Designing a minibinder against Acetobacter RidA

The starting design is a 92-residue minibinder that lays a helix and a strand against the enamine deaminase RidA from Acetobacter. All structures and effects described here are predicted, with no input from binding measurements.

Target sequence: MTMVCEQERDGISLRRVRGFDRHADHFPPRMSEQLRLAFSAGRAALAARGASMTDVVRVIYRVKDTEGLPHCAPFLYGAFGERQPISTLLVVPEFERPDVEIEIDLIARLPERTAPL

Starting design: MLYKVMKIVNDLMDFFLELLKDNKKYRKTYKKIKKYHKEIQKLLKRYEKGENPRGEQQKVIKRFIKLLRKTFGAKVKEDDDTAILEFTFIKN

On the binder's first helix, Asp11 hydrogen-bonds to target Thr66 and Glu67, while Phe15 rests against target Leu69, Pro70, Ala73 and Leu76. On its second strand, Ala83, Leu85 and Phe87 pair through their backbones with target Val91, Leu89 and Ser87, respectively. This alignment is the strand's register. Each mutant is built from and compared with the template, the best design so far.

Problem: What do p.Leu19Pro, p.Asn23Ser, p.Ile84Thr and p.Leu85Ala do together?

Solution: They are expected to reduce affinity greatly. Binder Ser23 gains a hydrogen bond to target Glu82, but position 84 leaves target Leu90 and position 85 stops pairing with target Leu89. Proline may also strain the binder's helix, though no single cause is isolated.

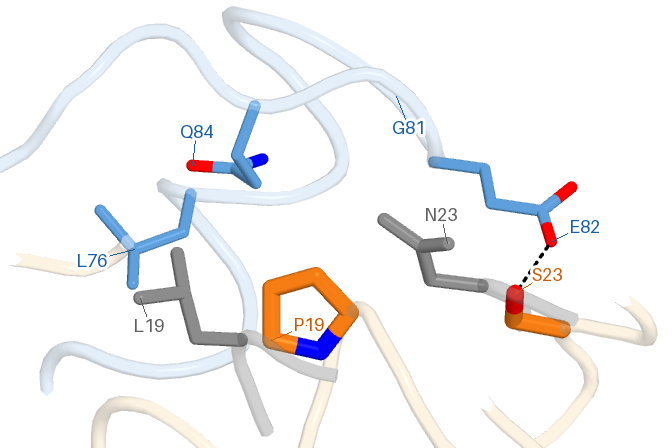
Mutations p.Leu19Pro and p.Asn23Ser near target Leu76, Glu82 and Gln84, with old side chains overlaid in gray, new ones in orange and target residues in blue. Here and below, any dashes link polar atoms that lie close in one sampled model; the text goes by what most predictions agree on, which may be fewer bonds.

Problem: How does the loop mutation p.Ile90His fare?

Solution: It is expected to enhance affinity and enters the template. Neither side chain contacts the target consistently, so the benefit may be indirect: binder Leu19 and Phe89 now meet target Tyr77, whose backbone accepts a hydrogen bond from binder Lys91.

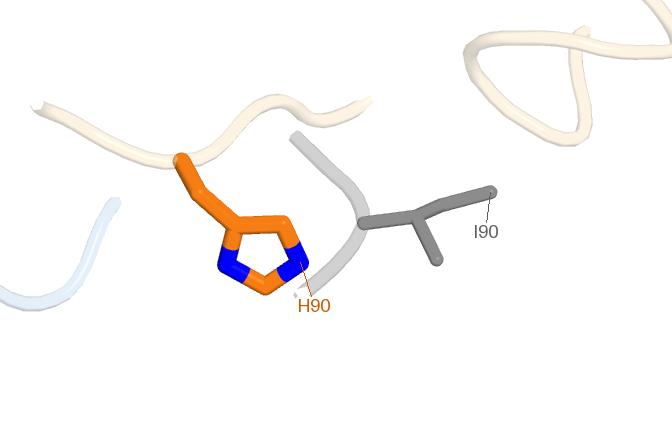
Mutation p.Ile90His, with no target residue close enough to draw.

Problem: What follows from p.Phe87Leu in the strand?

Solution: A weaker binder is expected. Position 87 switches its backbone partner from target Ser87 to Leu89, and binder Leu19 and Phe89 lose target Tyr77. The aromatic ring may help seat this particular register.

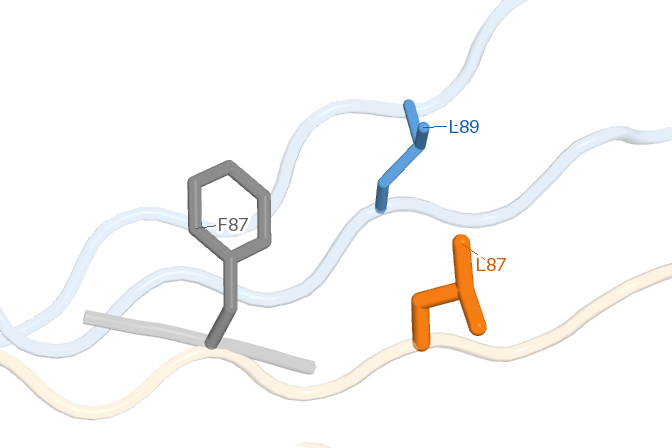
Mutation p.Phe87Leu beside target Leu89.

Problem: What if p.Asp22Asn accompanies p.Phe87Leu?

Solution: The pair is expected to reduce affinity. Binder loop position 22 has no lasting contact in either form. Binder Leu87 again pairs with target Leu89, and binder Ala83 releases target Val91.

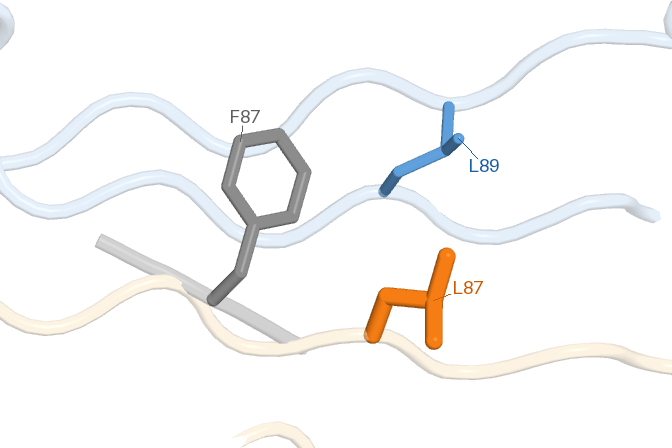
The double mutant's p.Phe87Leu beside target Leu89.

Problem: How do p.Leu12Phe, p.Leu85Met, p.Glu86Ser and p.Phe89Asp combine?

Solution: This mutant is expected to be a much weaker binder. Binder Phe12 adds packing and Met85 keeps its backbone pairing, but Ser86 forfeits a salt bridge to target Arg58. Binder Asp89 loses the ring's contacts with target Tyr77 and Gln84, and may be repelled by nearby target Glu82.

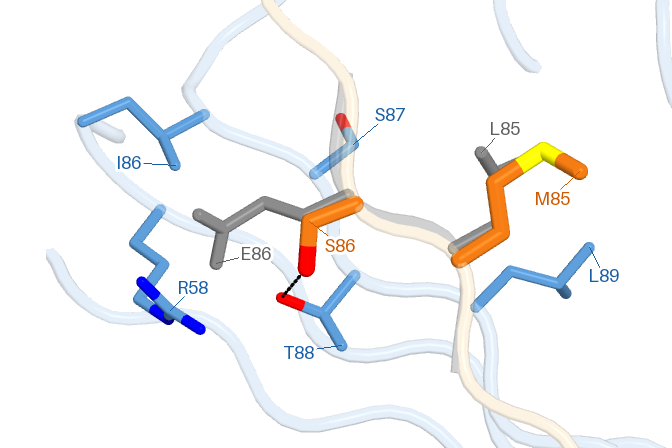
Mutations p.Glu86Ser and p.Leu85Met near target Arg58, Thr88 and Leu89.

Problem: What does p.Leu85Arg do to the strand?

Solution: It is expected to reduce affinity. The binder shifts, pairing position 85 with target Val91 instead of Leu89. New contacts form along the strand, but binder Ala83 loses target Val91 and binder Ile84 loses target Leu90.

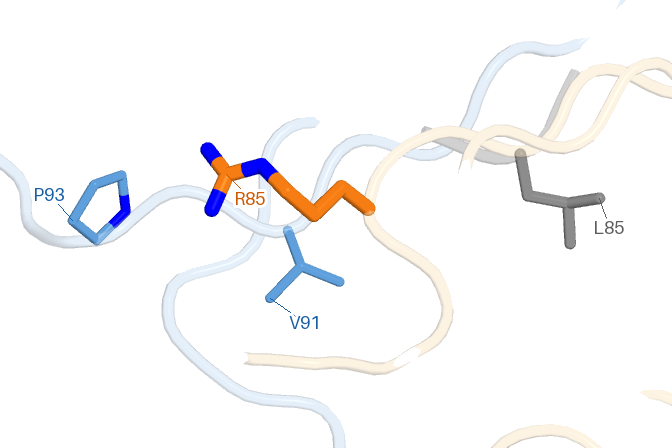
Mutation p.Leu85Arg near target Val91 and Pro93.

Problem: And p.Leu85Asn?

Solution: Again a weaker binder is expected, with much the same slippage. Since a long charged residue and a short neutral one behave alike, the loss of leucine's hydrophobic character is a plausible cause.

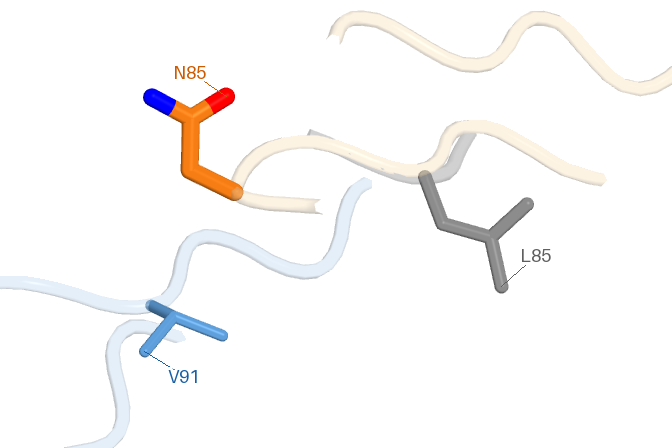
Mutation p.Leu85Asn beside target Val91.

Problem: What is the effect of p.Ile84Val?

Solution: Affinity is expected to stay about the same, and the template stands. Valine is one carbon smaller yet still reaches target Leu90.

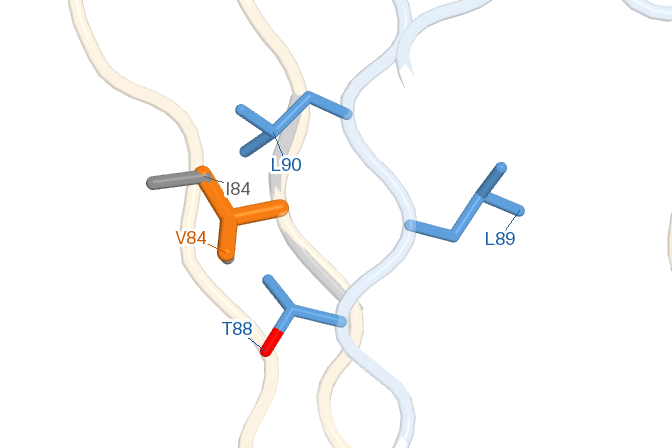
Mutation p.Ile84Val near target Thr88, Leu89 and Leu90.

Problem: What happens with p.Asp14Ala and p.Lys91Ile?

Solution: They are expected to enhance affinity, and both carry forward. Binder Ala14 keeps the contact with target Pro70, a nonpolar ring that may suit it better than aspartate. Binder Ile91 trades lysine's hydrogen bonds to target Tyr77 and Gly81 for backbone pairing with target Gln84. The binder also shifts, leaving its Phe87 paired with target Leu89. Either mutation could be responsible.

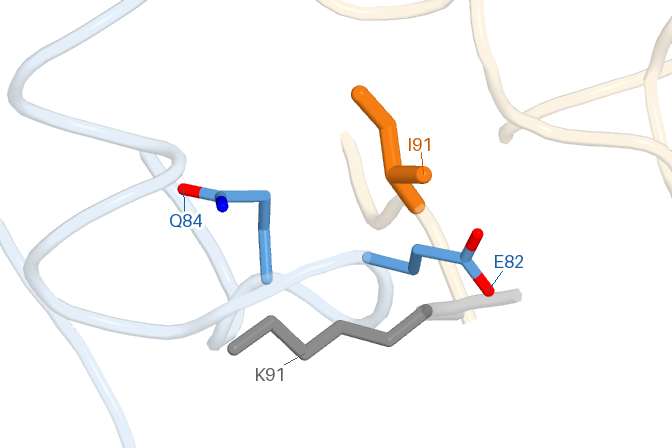
Mutation p.Lys91Ile near target Glu82 and Gln84.

Problem: How does a mutant with p.Asp11Asn, p.Ile84Ser, p.His90Lys and p.Ile91Leu compare?

Solution: It is expected to be a weaker binder. Binder Asn11 keeps the hydrogen bond to target Thr66 but loses that to the Glu67 backbone. Binder Ser84 only grazes target Val91 and Pro93, and binder Leu91 lacks the backbone pairing with target Gln84. These losses cannot be weighed separately.

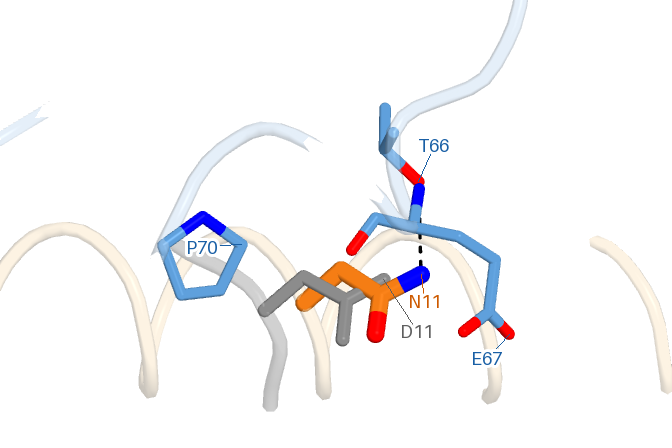
Mutation p.Asp11Asn near target Thr66, Glu67 and Pro70.

Problem: What comes of p.Phe15Trp, p.Ile84Gly, p.Phe87Leu and p.His90Lys?

Solution: A stronger binder is expected, and this mutant becomes the template. The binder's larger Trp15 retains target Leu69 and Leu76, giving up Ala73 for Pro70 and Leu89. Binder Lys90 hydrogen-bonds to the target's Gln84 backbone, despite the positive charge of target Arg83 nearby, while binder Gly84 sheds packing. Binder Leu87 may be tolerated now because that position already pairs with target Leu89. The credit belongs to the combination.

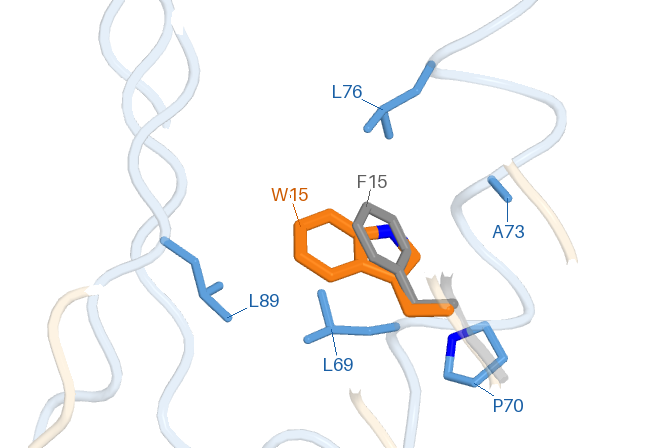
Mutation p.Phe15Trp among target Leu69, Pro70, Ala73, Leu76 and Leu89.

Problem: What do p.Asp22Glu and p.Phe89Lys bring?

Solution: They are expected to reduce affinity sharply. Binder position 22 remains peripheral, but Lys89 loses phenylalanine's packing and backbone pairing with target Ser87, and binder Leu85 parts from target Val91. As with aspartate earlier, a charge replacing this ring seems to loosen the interface.

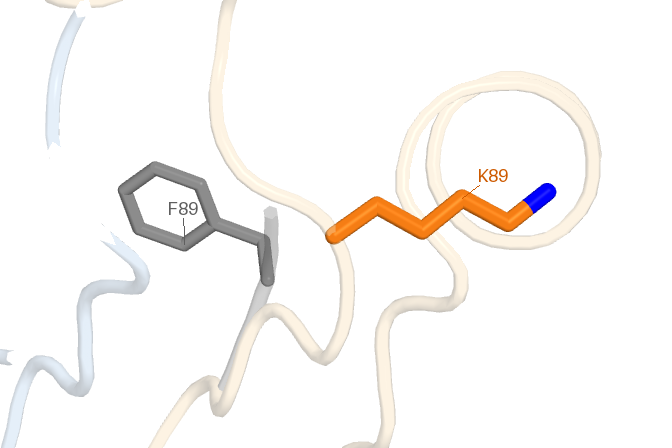
Mutation p.Phe89Lys, with no target residue near enough to show.

Problem: Does p.Ile8Leu matter?

Solution: Little change in affinity is expected, so the template stays. Both isomers merely brush target Thr66 from the binder's first helix.

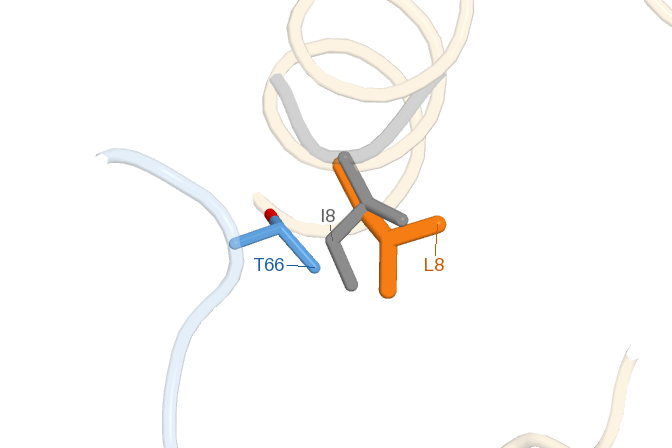
Mutation p.Ile8Leu beside target Thr66.

Problem: What about p.Asp11Ser with p.Asn23Lys?

Solution: Similar affinity is expected, and neither is kept. Binder Ser11 loses the hydrogen bonds to target Thr66 and Glu67, perhaps offset by a new salt bridge from binder Lys7 to target Glu67. Binder Lys23 hardly reaches the target.

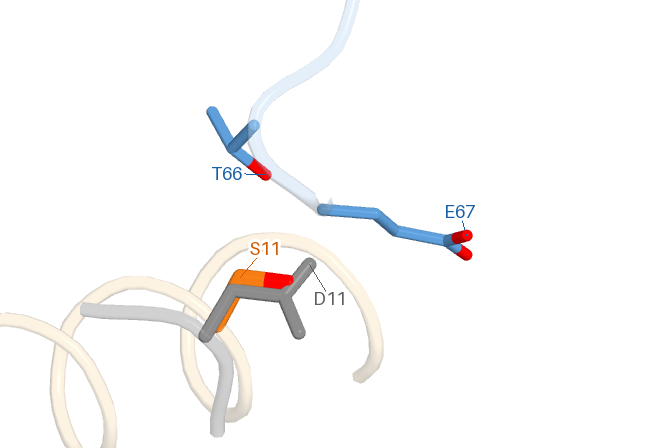
Mutation p.Asp11Ser near target Thr66 and Glu67.

Problem: How does p.Leu19Phe fare in the helix?

Solution: It is expected to leave affinity essentially unchanged and is not retained. The ring keeps target Leu76 and exchanges Ala73 for Tyr77, Glu82 and Gln84. Wider contact need not mean a better fit.

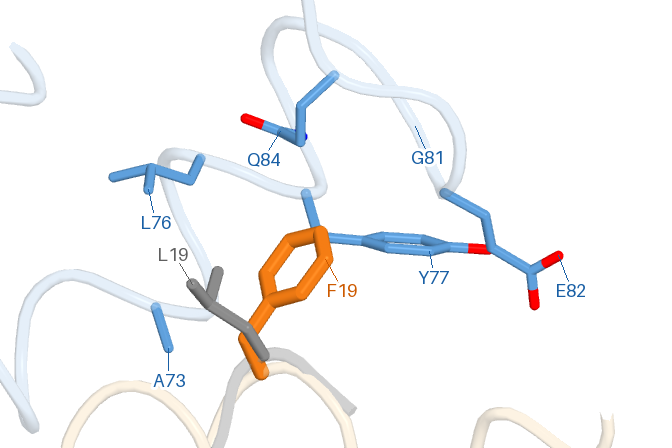
Mutation p.Leu19Phe among target Ala73, Leu76, Tyr77, Glu82 and Gln84.

Problem: What results from p.Trp15Phe, p.Glu48Lys, p.Leu87Phe and p.Lys90Pro?

Solution: A far weaker binder is expected. Binder Pro90, unable to donate a hydrogen bond, loses lysine's link to target Gln84 along with packing against target Pro85 and Ile86. The strand slides back to its starting register. Binder Phe15 no longer reaches target Leu89, while binder position 48 stays out of the interface.

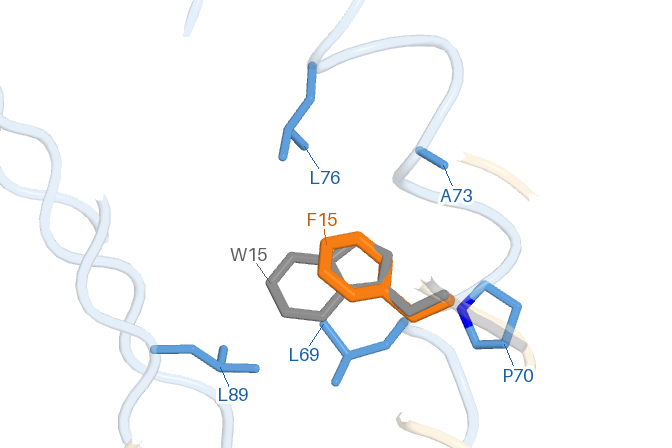
Mutation p.Trp15Phe among target Leu69, Pro70, Ala73, Leu76 and Leu89.

Problem: What does p.Leu85Phe change?

Solution: Comparable affinity is expected, and leucine stays. Phenylalanine preserves both packing and backbone pairing with target Val91, suggesting that another large hydrophobic residue can serve here.

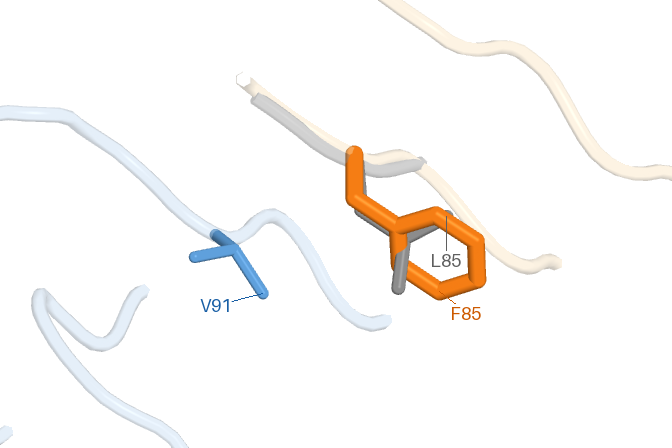
Mutation p.Leu85Phe beside target Val91.

Problem: How do p.Leu2Phe, p.Trp15Met, p.Ile61Lys and p.Ile65Val act together?

Solution: Affinity is expected to hold roughly level, leaving the template unchanged. Binder positions 2, 61 and 65 make no persistent target contact. Binder Met15 retains only target Leu69, while binder Ile8 settles against target Thr66. The contacts do not explain why the lost packing costs so little.

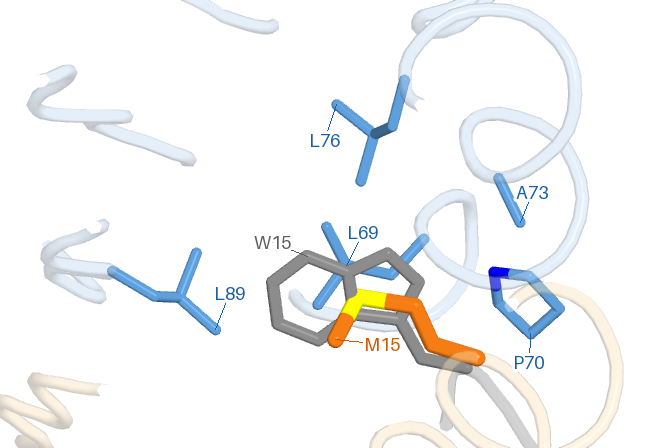
Mutation p.Trp15Met among target Leu69, Pro70, Ala73, Leu76 and Leu89.

The best design overall carries p.Asp14Ala, p.Phe15Trp, p.Ile84Gly, p.Phe87Leu, p.Ile90Lys (by way of histidine) and p.Lys91Ile. It is expected to be a much stronger binder than the start, and its interface is predicted with confidence.

Final design: MLYKVMKIVNDLMAWFLELLKDNKKYRKTYKKIKKYHKEIQKLLKRYEKGENPRGEQQKVIKRFIKLLRKTFGAKVKEDDDTAGLELTFKIN

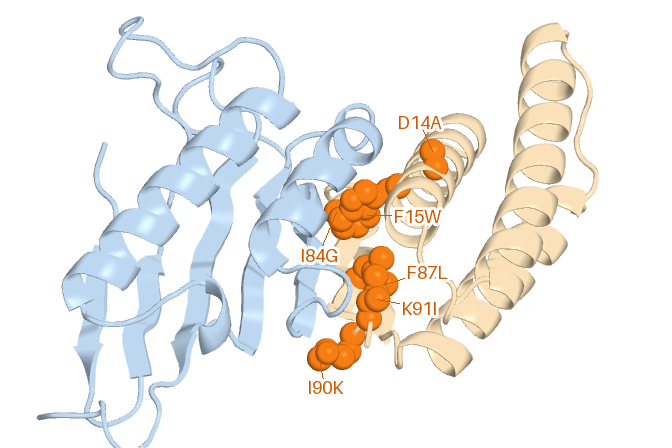
The final complex, with the target pale blue, the binder pale orange and side chains that differ from the start as orange spheres.

Against this target, the predictions favor a binder strand whose positions 85, 87 and 89 carry large hydrophobic side chains and pair with target Val91, Leu89 and Ser87. Leucine or phenylalanine serves at 85, leucine suits 87 once the register has shifted, and 89 is best left as phenylalanine. In the following loop, binder Lys90 and Ile91 extend the hydrogen bonding to target Gln84.

On the helix, they favor nonpolar residues at binder positions 14, 15 and 19, covering target Leu69, Pro70, Ala73 and Leu76, with some latitude in size at 15 and 19. They disfavor polar residues at binder position 85. Charges at 89 and prolines at 19 or 90 also look unfavorable, though that evidence comes only from combined mutations.